Scientist: The target is a CpXC domain-containing protein from Candidatus Lokiarchaeota.

Target sequence: MTNAPDIGNKIKKIYHCPICKKTHEIFFQSDFANNRSKYPFSYVFLHKYENSENIEDKDKEILTTIYVDAQLNIRGVEALLNEDDTNILSKDISKEIIGKLTRFILELQDEHEILIKKFNDLEKKCEELSKP

Starting minibinder sequence: GDLDIFLQKFIRILDAMKNQDDPEQKIKIKLFLIKRMKKLVRKILRRIADDENKEAPRAALRQILRELQDEEERLLAFRRRMRRRRRRRRRR

Colleague: All structures and binding changes here are computed predictions, not measurements.

Scientist: In the first trial, which direction does predicted affinity move with the binder's Ile29 to Thr and Phe32 to Tyr?

Colleague: Sharply downward. Ile29 lies against the target's Val44, Leu46 and Leu63, while Thr only grazes the leucines. Phe32 spans target Leu46, Leu63 and Leu80 through Asn82, but Tyr keeps just Leu63. Both second-helix mutations bring hydroxyls to a greasy surface, which probably suits it poorly. The starting design remains the parent.

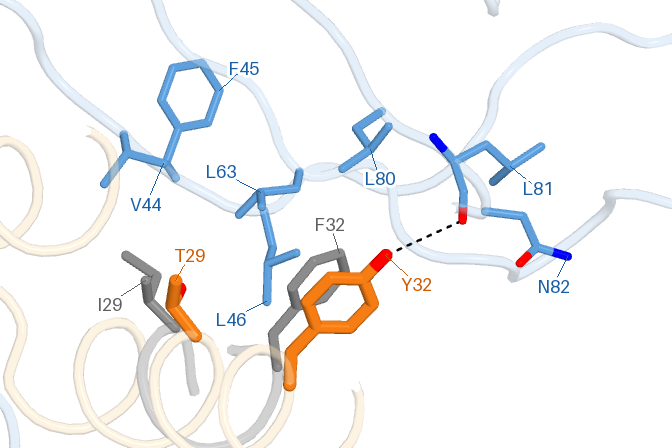
Phe32 to Tyr and Ile29 to Thr near target Val44, Leu46 and Leu63, with old side chains gray, new ones orange and target residues blue. The close-ups each come from a single predicted structure, whose polar contacts are dashed; the text follows the consensus of the predictions, so the two can differ.

Scientist: What is the expected affinity change for Leu75 to Tyr with Arg81 to Ile, in the third helix?

Colleague: None to speak of, so the parent stays. Tyr75 trades contact with target His112 for a hydrogen bond to target Leu108's backbone. Ile81 still touches the target's Phe119 but loses arginine's hydrogen bond to Asn120 and salt bridge to Glu123. Those polar links may be dispensable, or offset by other changes.

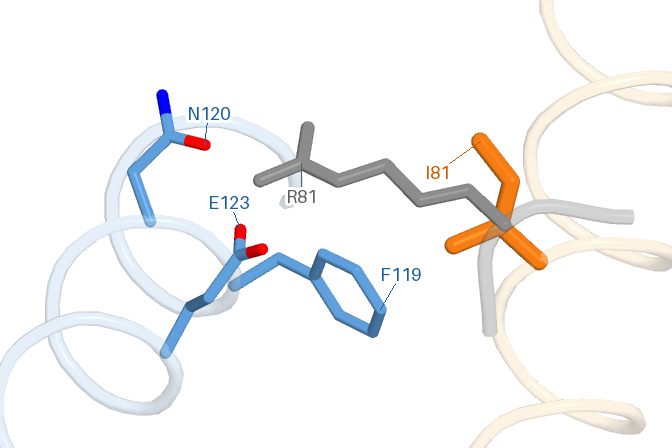
Arg81 to Ile beside target Phe119, Asn120 and Glu123.

Scientist: Do Leu7 to Ile, Lys35 to Arg, Arg36 to Ile and Arg47 to Leu make the binder bind better?

Colleague: No, predicted binding stays about the same, and none is kept. Ile7 loses target Ile97, and position 35 hardly engages either way. Ile36 retains the target's Leu80 and Asn82 but drops backbone hydrogen bonds and a salt bridge to Asp85. Leu47 swaps its backbone bonds for nonpolar contact with target Ile88.

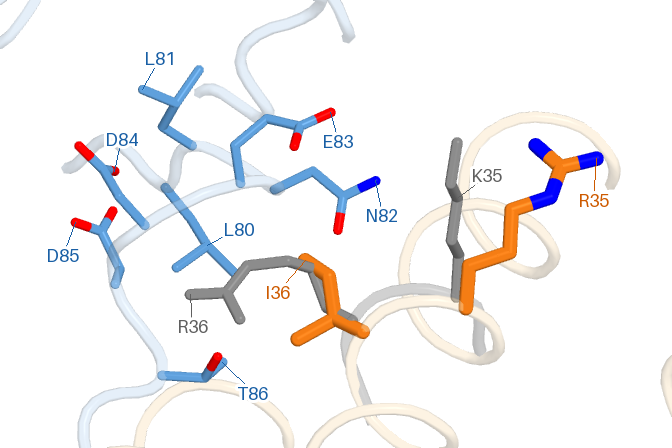
Arg36 to Ile and Lys35 to Arg beside target Leu80 through Thr86.

Scientist: Briefly: Leu3 to Phe with Met17 to Val, and binding?

Colleague: No real effect is predicted, and the parent stands. In the first helix, Phe3 keeps target Ile97 and exchanges Ile88 for Leu101, one hydrophobic partner for another. The shorter Val17 leaves target Val44 and meets Glu111.

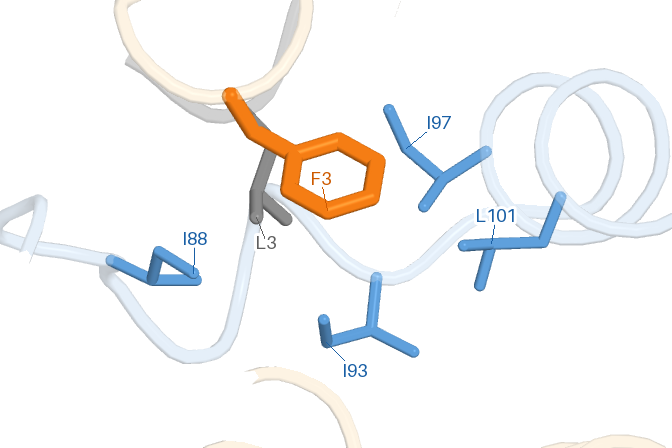
Leu3 to Phe among target Ile88, Ile97 and Leu101.

Scientist: Would Leu7 to Ile, Ile13 to Val, Arg36 to Ile and Arg47 to Leu hurt binding?

Colleague: No, likely no real effect, and they aren't adopted. Val13 still reaches target Leu63 despite being smaller. Ile7 again loses target Ile97, Ile36 holds only target Asn82, and Leu47 merely brushes target Leu89 and Ser90. The arginines' polar links again appear expendable.

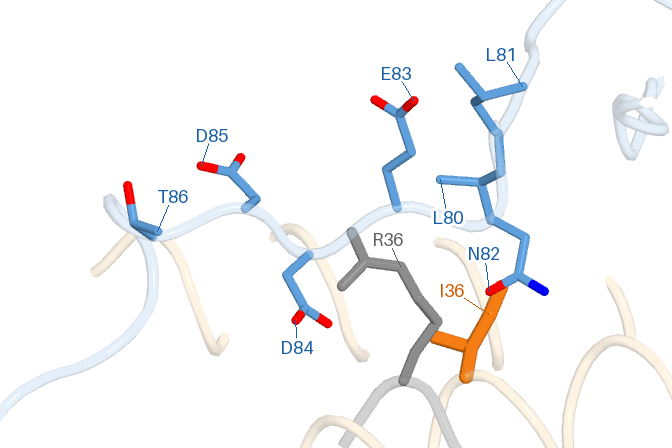
Arg36 to Ile near target Leu80, Asn82 and Asp85.

Scientist: How does Gln20 to Asn with Arg85 to Phe compare with the parent in affinity?

Colleague: It is predicted to outperform it, and becomes the new parent. Arg85, late in the third helix, touches only target Phe119, whereas Phe also covers Leu122, Glu123 and Cys126. In the loop, Asn20 loses a hydrogen bond to target Tyr43 but still rests against it and bonds to target Val44's backbone. The ring's wider coverage is a plausible cause, though neither mutation appears alone.

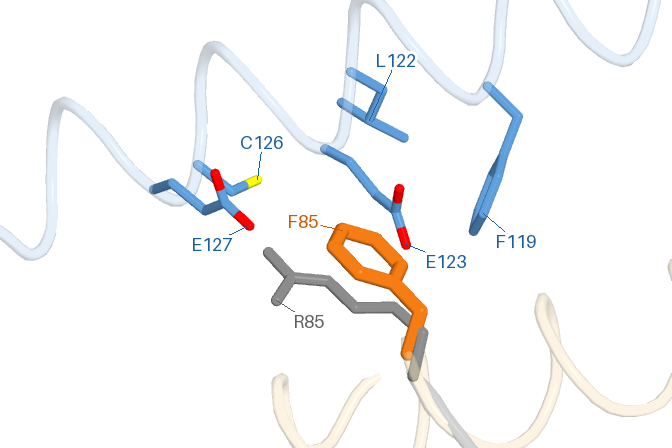
Arg85 to Phe beside target Phe119, Leu122, Glu123 and Cys126.

Scientist: Which way does predicted affinity go with Leu14 to Val and Arg89 to Leu?

Colleague: Nowhere, so the parent is unchanged. Val14 preserves leucine's contacts with the target's Phe104, Glu107 and Leu108, suggesting a smaller hydrophobe suffices. Leu89, near the binder's end, has only a faint version of arginine's contact with target Cys126.

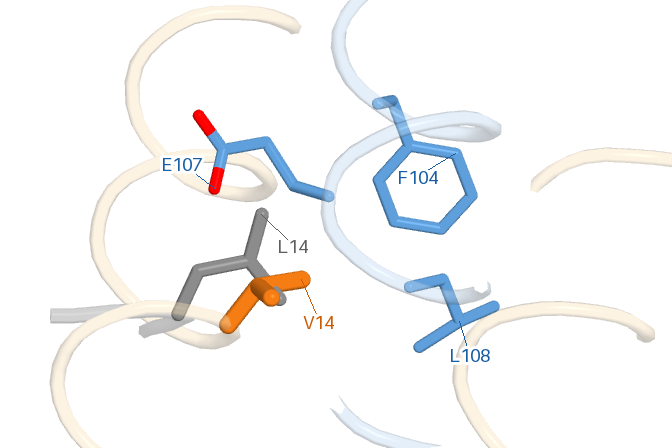
Leu14 to Val facing target Phe104, Glu107 and Leu108.

Scientist: What change is expected from Ile44 to Gly, Arg74 to Met, Phe85 to Tyr and Arg89 to Tyr?

Colleague: Very little, and none carries forward. Gly44 gives up target Ile93, while Met74 and Tyr89 maintain contact with target His112 and Cys126, respectively. Tyr85 loses the target's Leu122 but still covers Phe119, Glu123 and Cys126, so either aromatic ring seems acceptable.

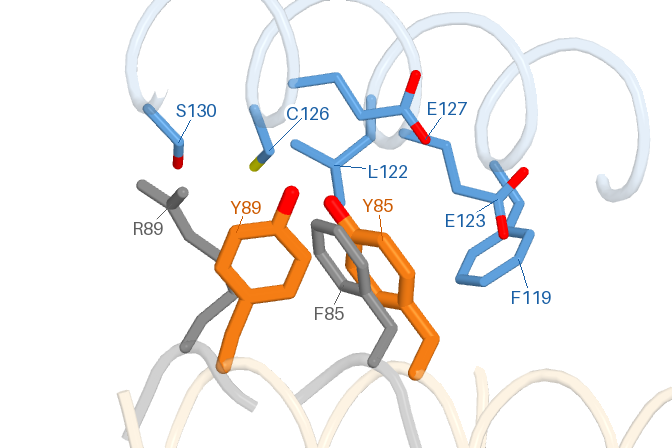
Phe85 to Tyr and Arg89 to Tyr near target Phe119, Leu122 and Cys126.

Scientist: Do Arg12 to Asn, Leu33 to Phe, Pro57 to Tyr and Met82 to Glu improve binding?

Colleague: No, the variant is predicted to bind worse and is dropped. Asn12 loses the salt bridge to target Glu78. Phe33 keeps target Phe104 but loses Leu63, and Tyr57 shifts from target Ile93 to Ser94 and Lys95. Glu82 puts a charge against target Phe119. Any of these could contribute.

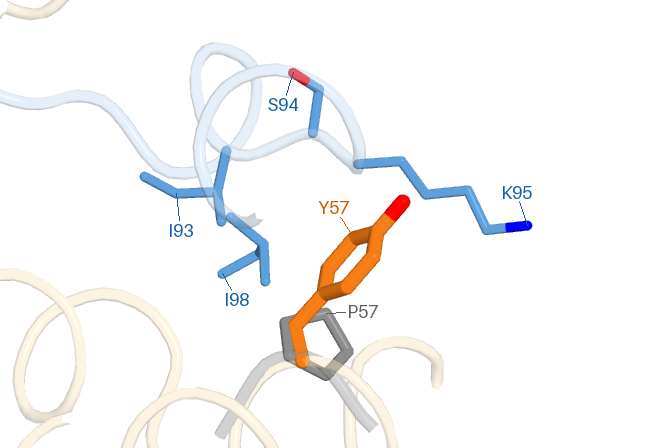
Pro57 to Tyr near target Ile93, Ser94 and Lys95.

Scientist: Briefly, what about Leu7 to Ile with Ala16 to Ile?

Colleague: That impairs predicted binding, so the parent stays. Ile7 loses target Ile97, as it does in earlier neutral trials, which points suspicion at position 16. Ile16 meets the same target strand residues as alanine, Ser42, Tyr43 and Val44. Its bulk may crowd them, though the contacts alone don't show that.

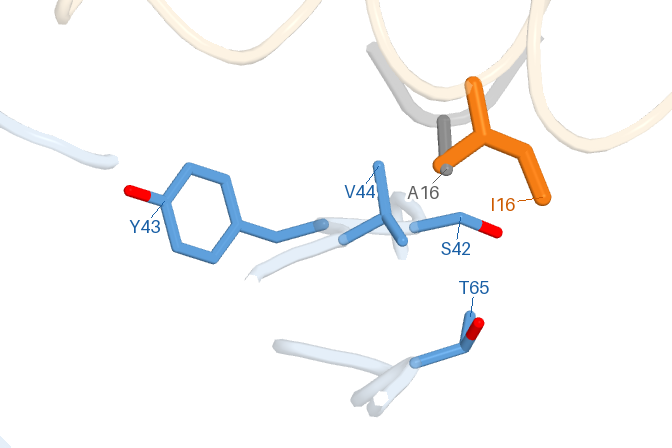
Ala16 to Ile against target Ser42, Tyr43 and Val44.

Scientist: Would Asp2 to Lys, Phe6 to Leu, Arg36 to Ile and Glu71 to Asn weaken binding?

Colleague: Probably not; the prediction is level, and the parent remains. Position 2 stays marginal, and Leu6 loosens contact with target Leu80. Ile36 keeps the target's Leu80 and Asn82 without arginine's backbone bond. Asn71 loses the hydrogen bond to target His112 but lies against Leu108 and Gln109.

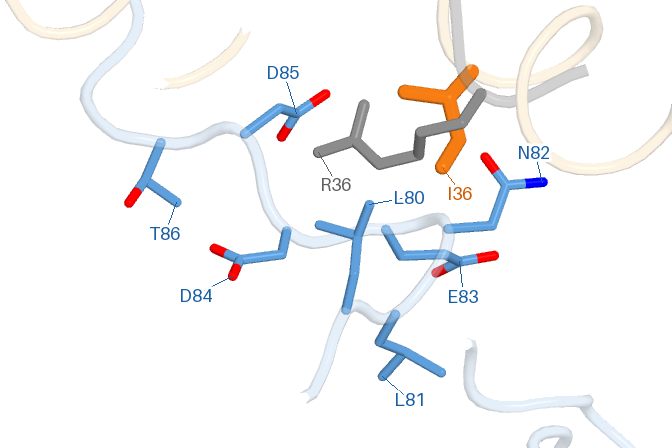
Arg36 to Ile alongside target Leu80, Leu81 and Asn82.

Scientist: How does the variant with Asp2 to Lys, Leu7 to Ile, Arg36 to Ile and Arg47 to Leu compare?

Colleague: It beats the parent in predicted affinity, and all four carry forward. Lys2 settles against target Ile88, which aspartate only skims. This time Ile7 retains the target's Ile97 along with Lys100 and Leu101. Ile36 rests on target Leu80 and Asn82, and Leu47 on target Ser90 and Lys91, both giving up backbone hydrogen bonds. Each mutation also occurs in neutral trials, so the benefit may depend on the combination.

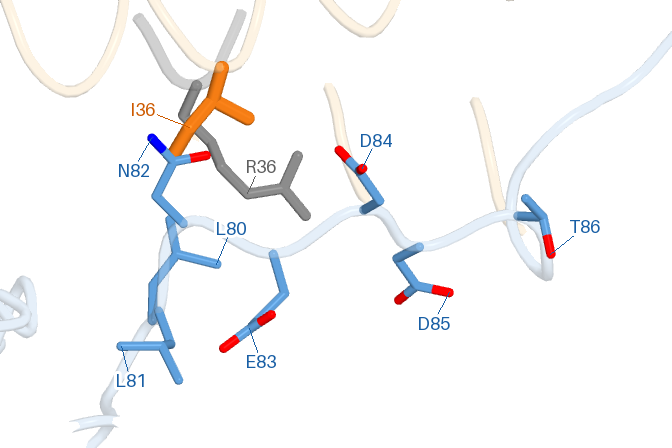
Arg36 to Ile next to target Leu80, Asn82 and Glu83.

Scientist: Where does predicted affinity move with Ala60 to Pro and Arg92 to Lys?

Colleague: It stays put, as does the parent. Pro60 touches target Ile98 just as alanine does, perhaps tolerated because it sits near the third helix's start. Terminal position 92 goes from no stable contact to brushing target Ser130.

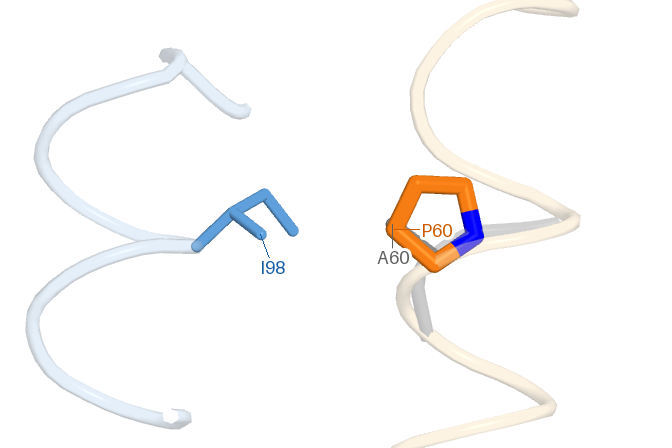
Ala60 to Pro beside target Ile98.

Scientist: What is expected from Lys2 to Ile, Ile29 to Tyr, Lys54 to Ile and Arg81 to Val?

Colleague: A large predicted decrease, so they're discarded. The model cannot place this binder reliably, leaving the new contacts unknown. In the parent, Lys2 touches target Ile88, Lys54 bonds to target Lys91's backbone, and Arg81 engages target Phe119, Asn120 and Glu123. Ile29 nestles among target Val44, Leu46 and Leu63. It is my suspect, since threonine there also accompanies a large drop, but neither trial isolates it.

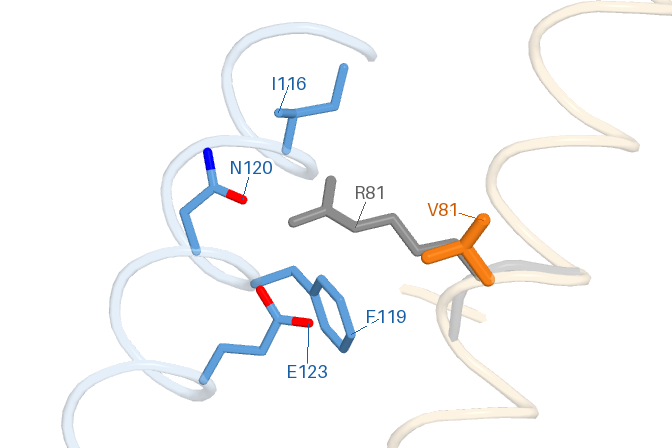
Arg81 to Val, laid onto the parent's pose, near target Phe119, Asn120 and Glu123.

Scientist: Is binding better with Phe6 to Leu, Met37 to Leu, Glu71 to Thr and Met82 to Val?

Colleague: No, it's predicted to be similar, and the parent holds. Leu6 barely reaches target Ile88, and Leu37 keeps target Phe104 but loses Leu101. Thr71 hydrogen-bonds to target Gln109 instead of His112, and Val82 stays on target Phe119. These positions seem to accept modest trimming.

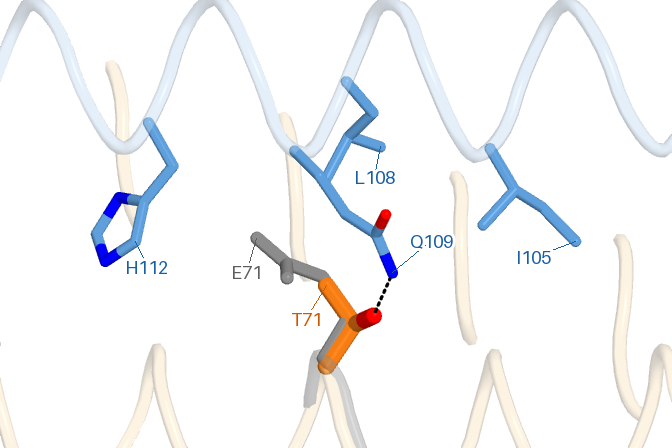
Glu71 to Thr near target Leu108, Gln109 and His112.

Scientist: And the effect of Leu3 to Arg, Phe6 to Val, Ile7 to Leu and Glu71 to Gly?

Colleague: They badly impair predicted binding and aren't kept. Arg3 loses target Ile97, Val6 loses target Ile88, and Leu7 retains only target Lys100. Gly71 loses the target's Leu108, Gln109 and His112, and glycine can destabilize a helix. Leucine at 7 is tolerated in earlier parents, so the other mutations look likelier causes.

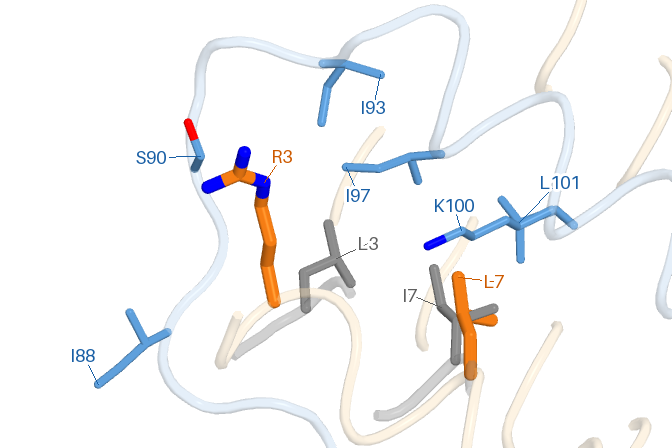
Ile7 to Leu and Leu3 to Arg near target Ile97, Lys100 and Leu101.

Scientist: Would Asp4 to Ser and Lys39 to Arg hurt?

Colleague: No, little change is predicted, and the parent stays. Ser4 replaces a salt bridge to target Lys100 with hydrogen bonds to it and Glu96. Arg39 keeps the bond to target Asn82, trading a salt bridge with Asp84 for a bond to Glu83's backbone. One polar link apparently substitutes for another.

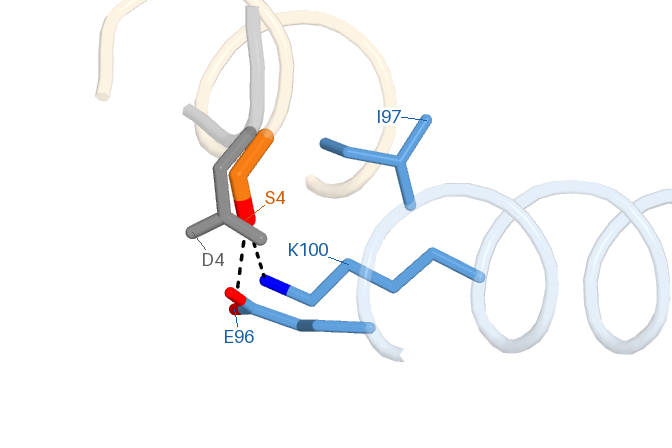
Asp4 to Ser beside target Glu96, Ile97 and Lys100.

Scientist: How does Ile11 to Leu with Leu33 to Met measure up?

Colleague: It closely matches the parent in predicted affinity, without replacing it. Leu11 loses the target's Lys100 but keeps Arg103 and Phe104. Met33 bridges target Leu63 and Phe104 as leucine does, consistent with a flexible hydrophobe fitting there.

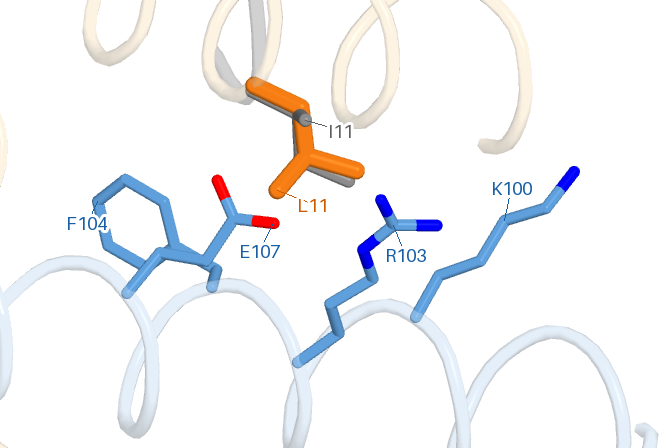
Ile11 to Leu near target Lys100, Arg103 and Phe104.

Scientist: Which direction does predicted affinity take with Asp4 to Glu, Leu14 to His, Ile36 to Leu and Lys54 to Glu?

Colleague: Downward, so the parent stands. Glu4 keeps the salt bridge to target Lys100 but approaches the like-charged Glu96. His14 gains a hydrogen bond to target Glu111, yet places a polar ring against Phe104 and Leu108. Leu36 keeps the same partners, while Glu54 loses the bond to target Lys91. Repulsion and buried polarity are both plausible causes.

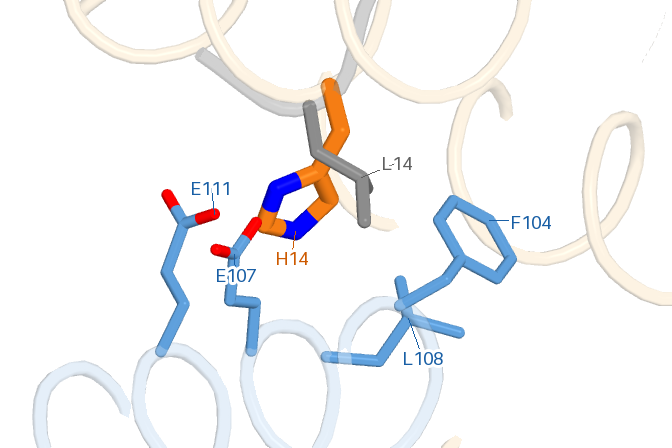
Leu14 to His among target Phe104, Glu107, Leu108 and Glu111.

Scientist: Which design is best overall?

Colleague: The twelfth trial's, with a confidently modelled interface and better predicted binding than the start. It carries Asp2 to Lys, Leu7 to Ile, Gln20 to Asn, Arg36 to Ile, Arg47 to Leu and Arg85 to Phe.

Final sequence: GKLDIFIQKFIRILDAMKNNDDPEQKIKIKLFLIKIMKKLVRKILRLIADDENKEAPRAALRQILRELQDEEERLLAFRRRMRRFRRRRRRR

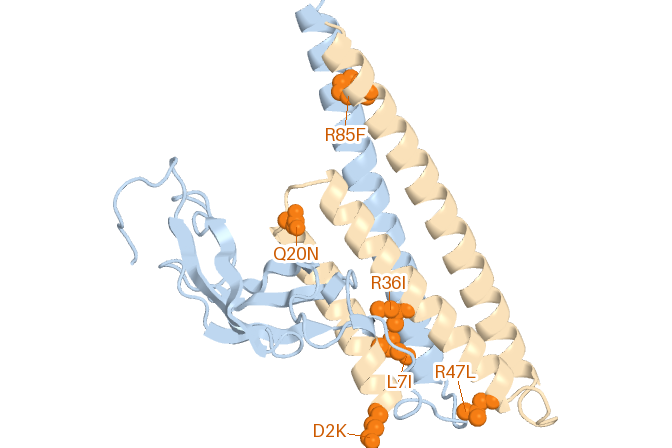
The whole final complex, with the target pale blue, the binder pale orange and side chains that differ from the start as orange spheres.

Scientist: So what does this target want from a binder?

Colleague: The predictions favor hydrophobic coverage of two surfaces. On the target's strands, around Val44, Leu46 and Leu63, they favor binder Ile29 and Phe32, with Leu or Met at 33 and a small Ala16. Along the target's long helix, from Ile97 to Cys126, they favor nonpolar binder residues at 3, 7, 11 and 14, and an aromatic ring at 85. Binder Ile36 and Leu47 suit the target's Leu80 to Lys91 stretch in combination with Lys2 and Ile7, while polar links at binder positions 4, 39 and 71 appear adaptable.

With the caution that every mutation comes in company, the predictions argue against hydroxyl-bearing replacements at binder positions 29 and 32, bulk at 16, charge at 3 or 82, histidine at 14, glycine at 71, and a longer acidic side chain reaching toward target Glu96.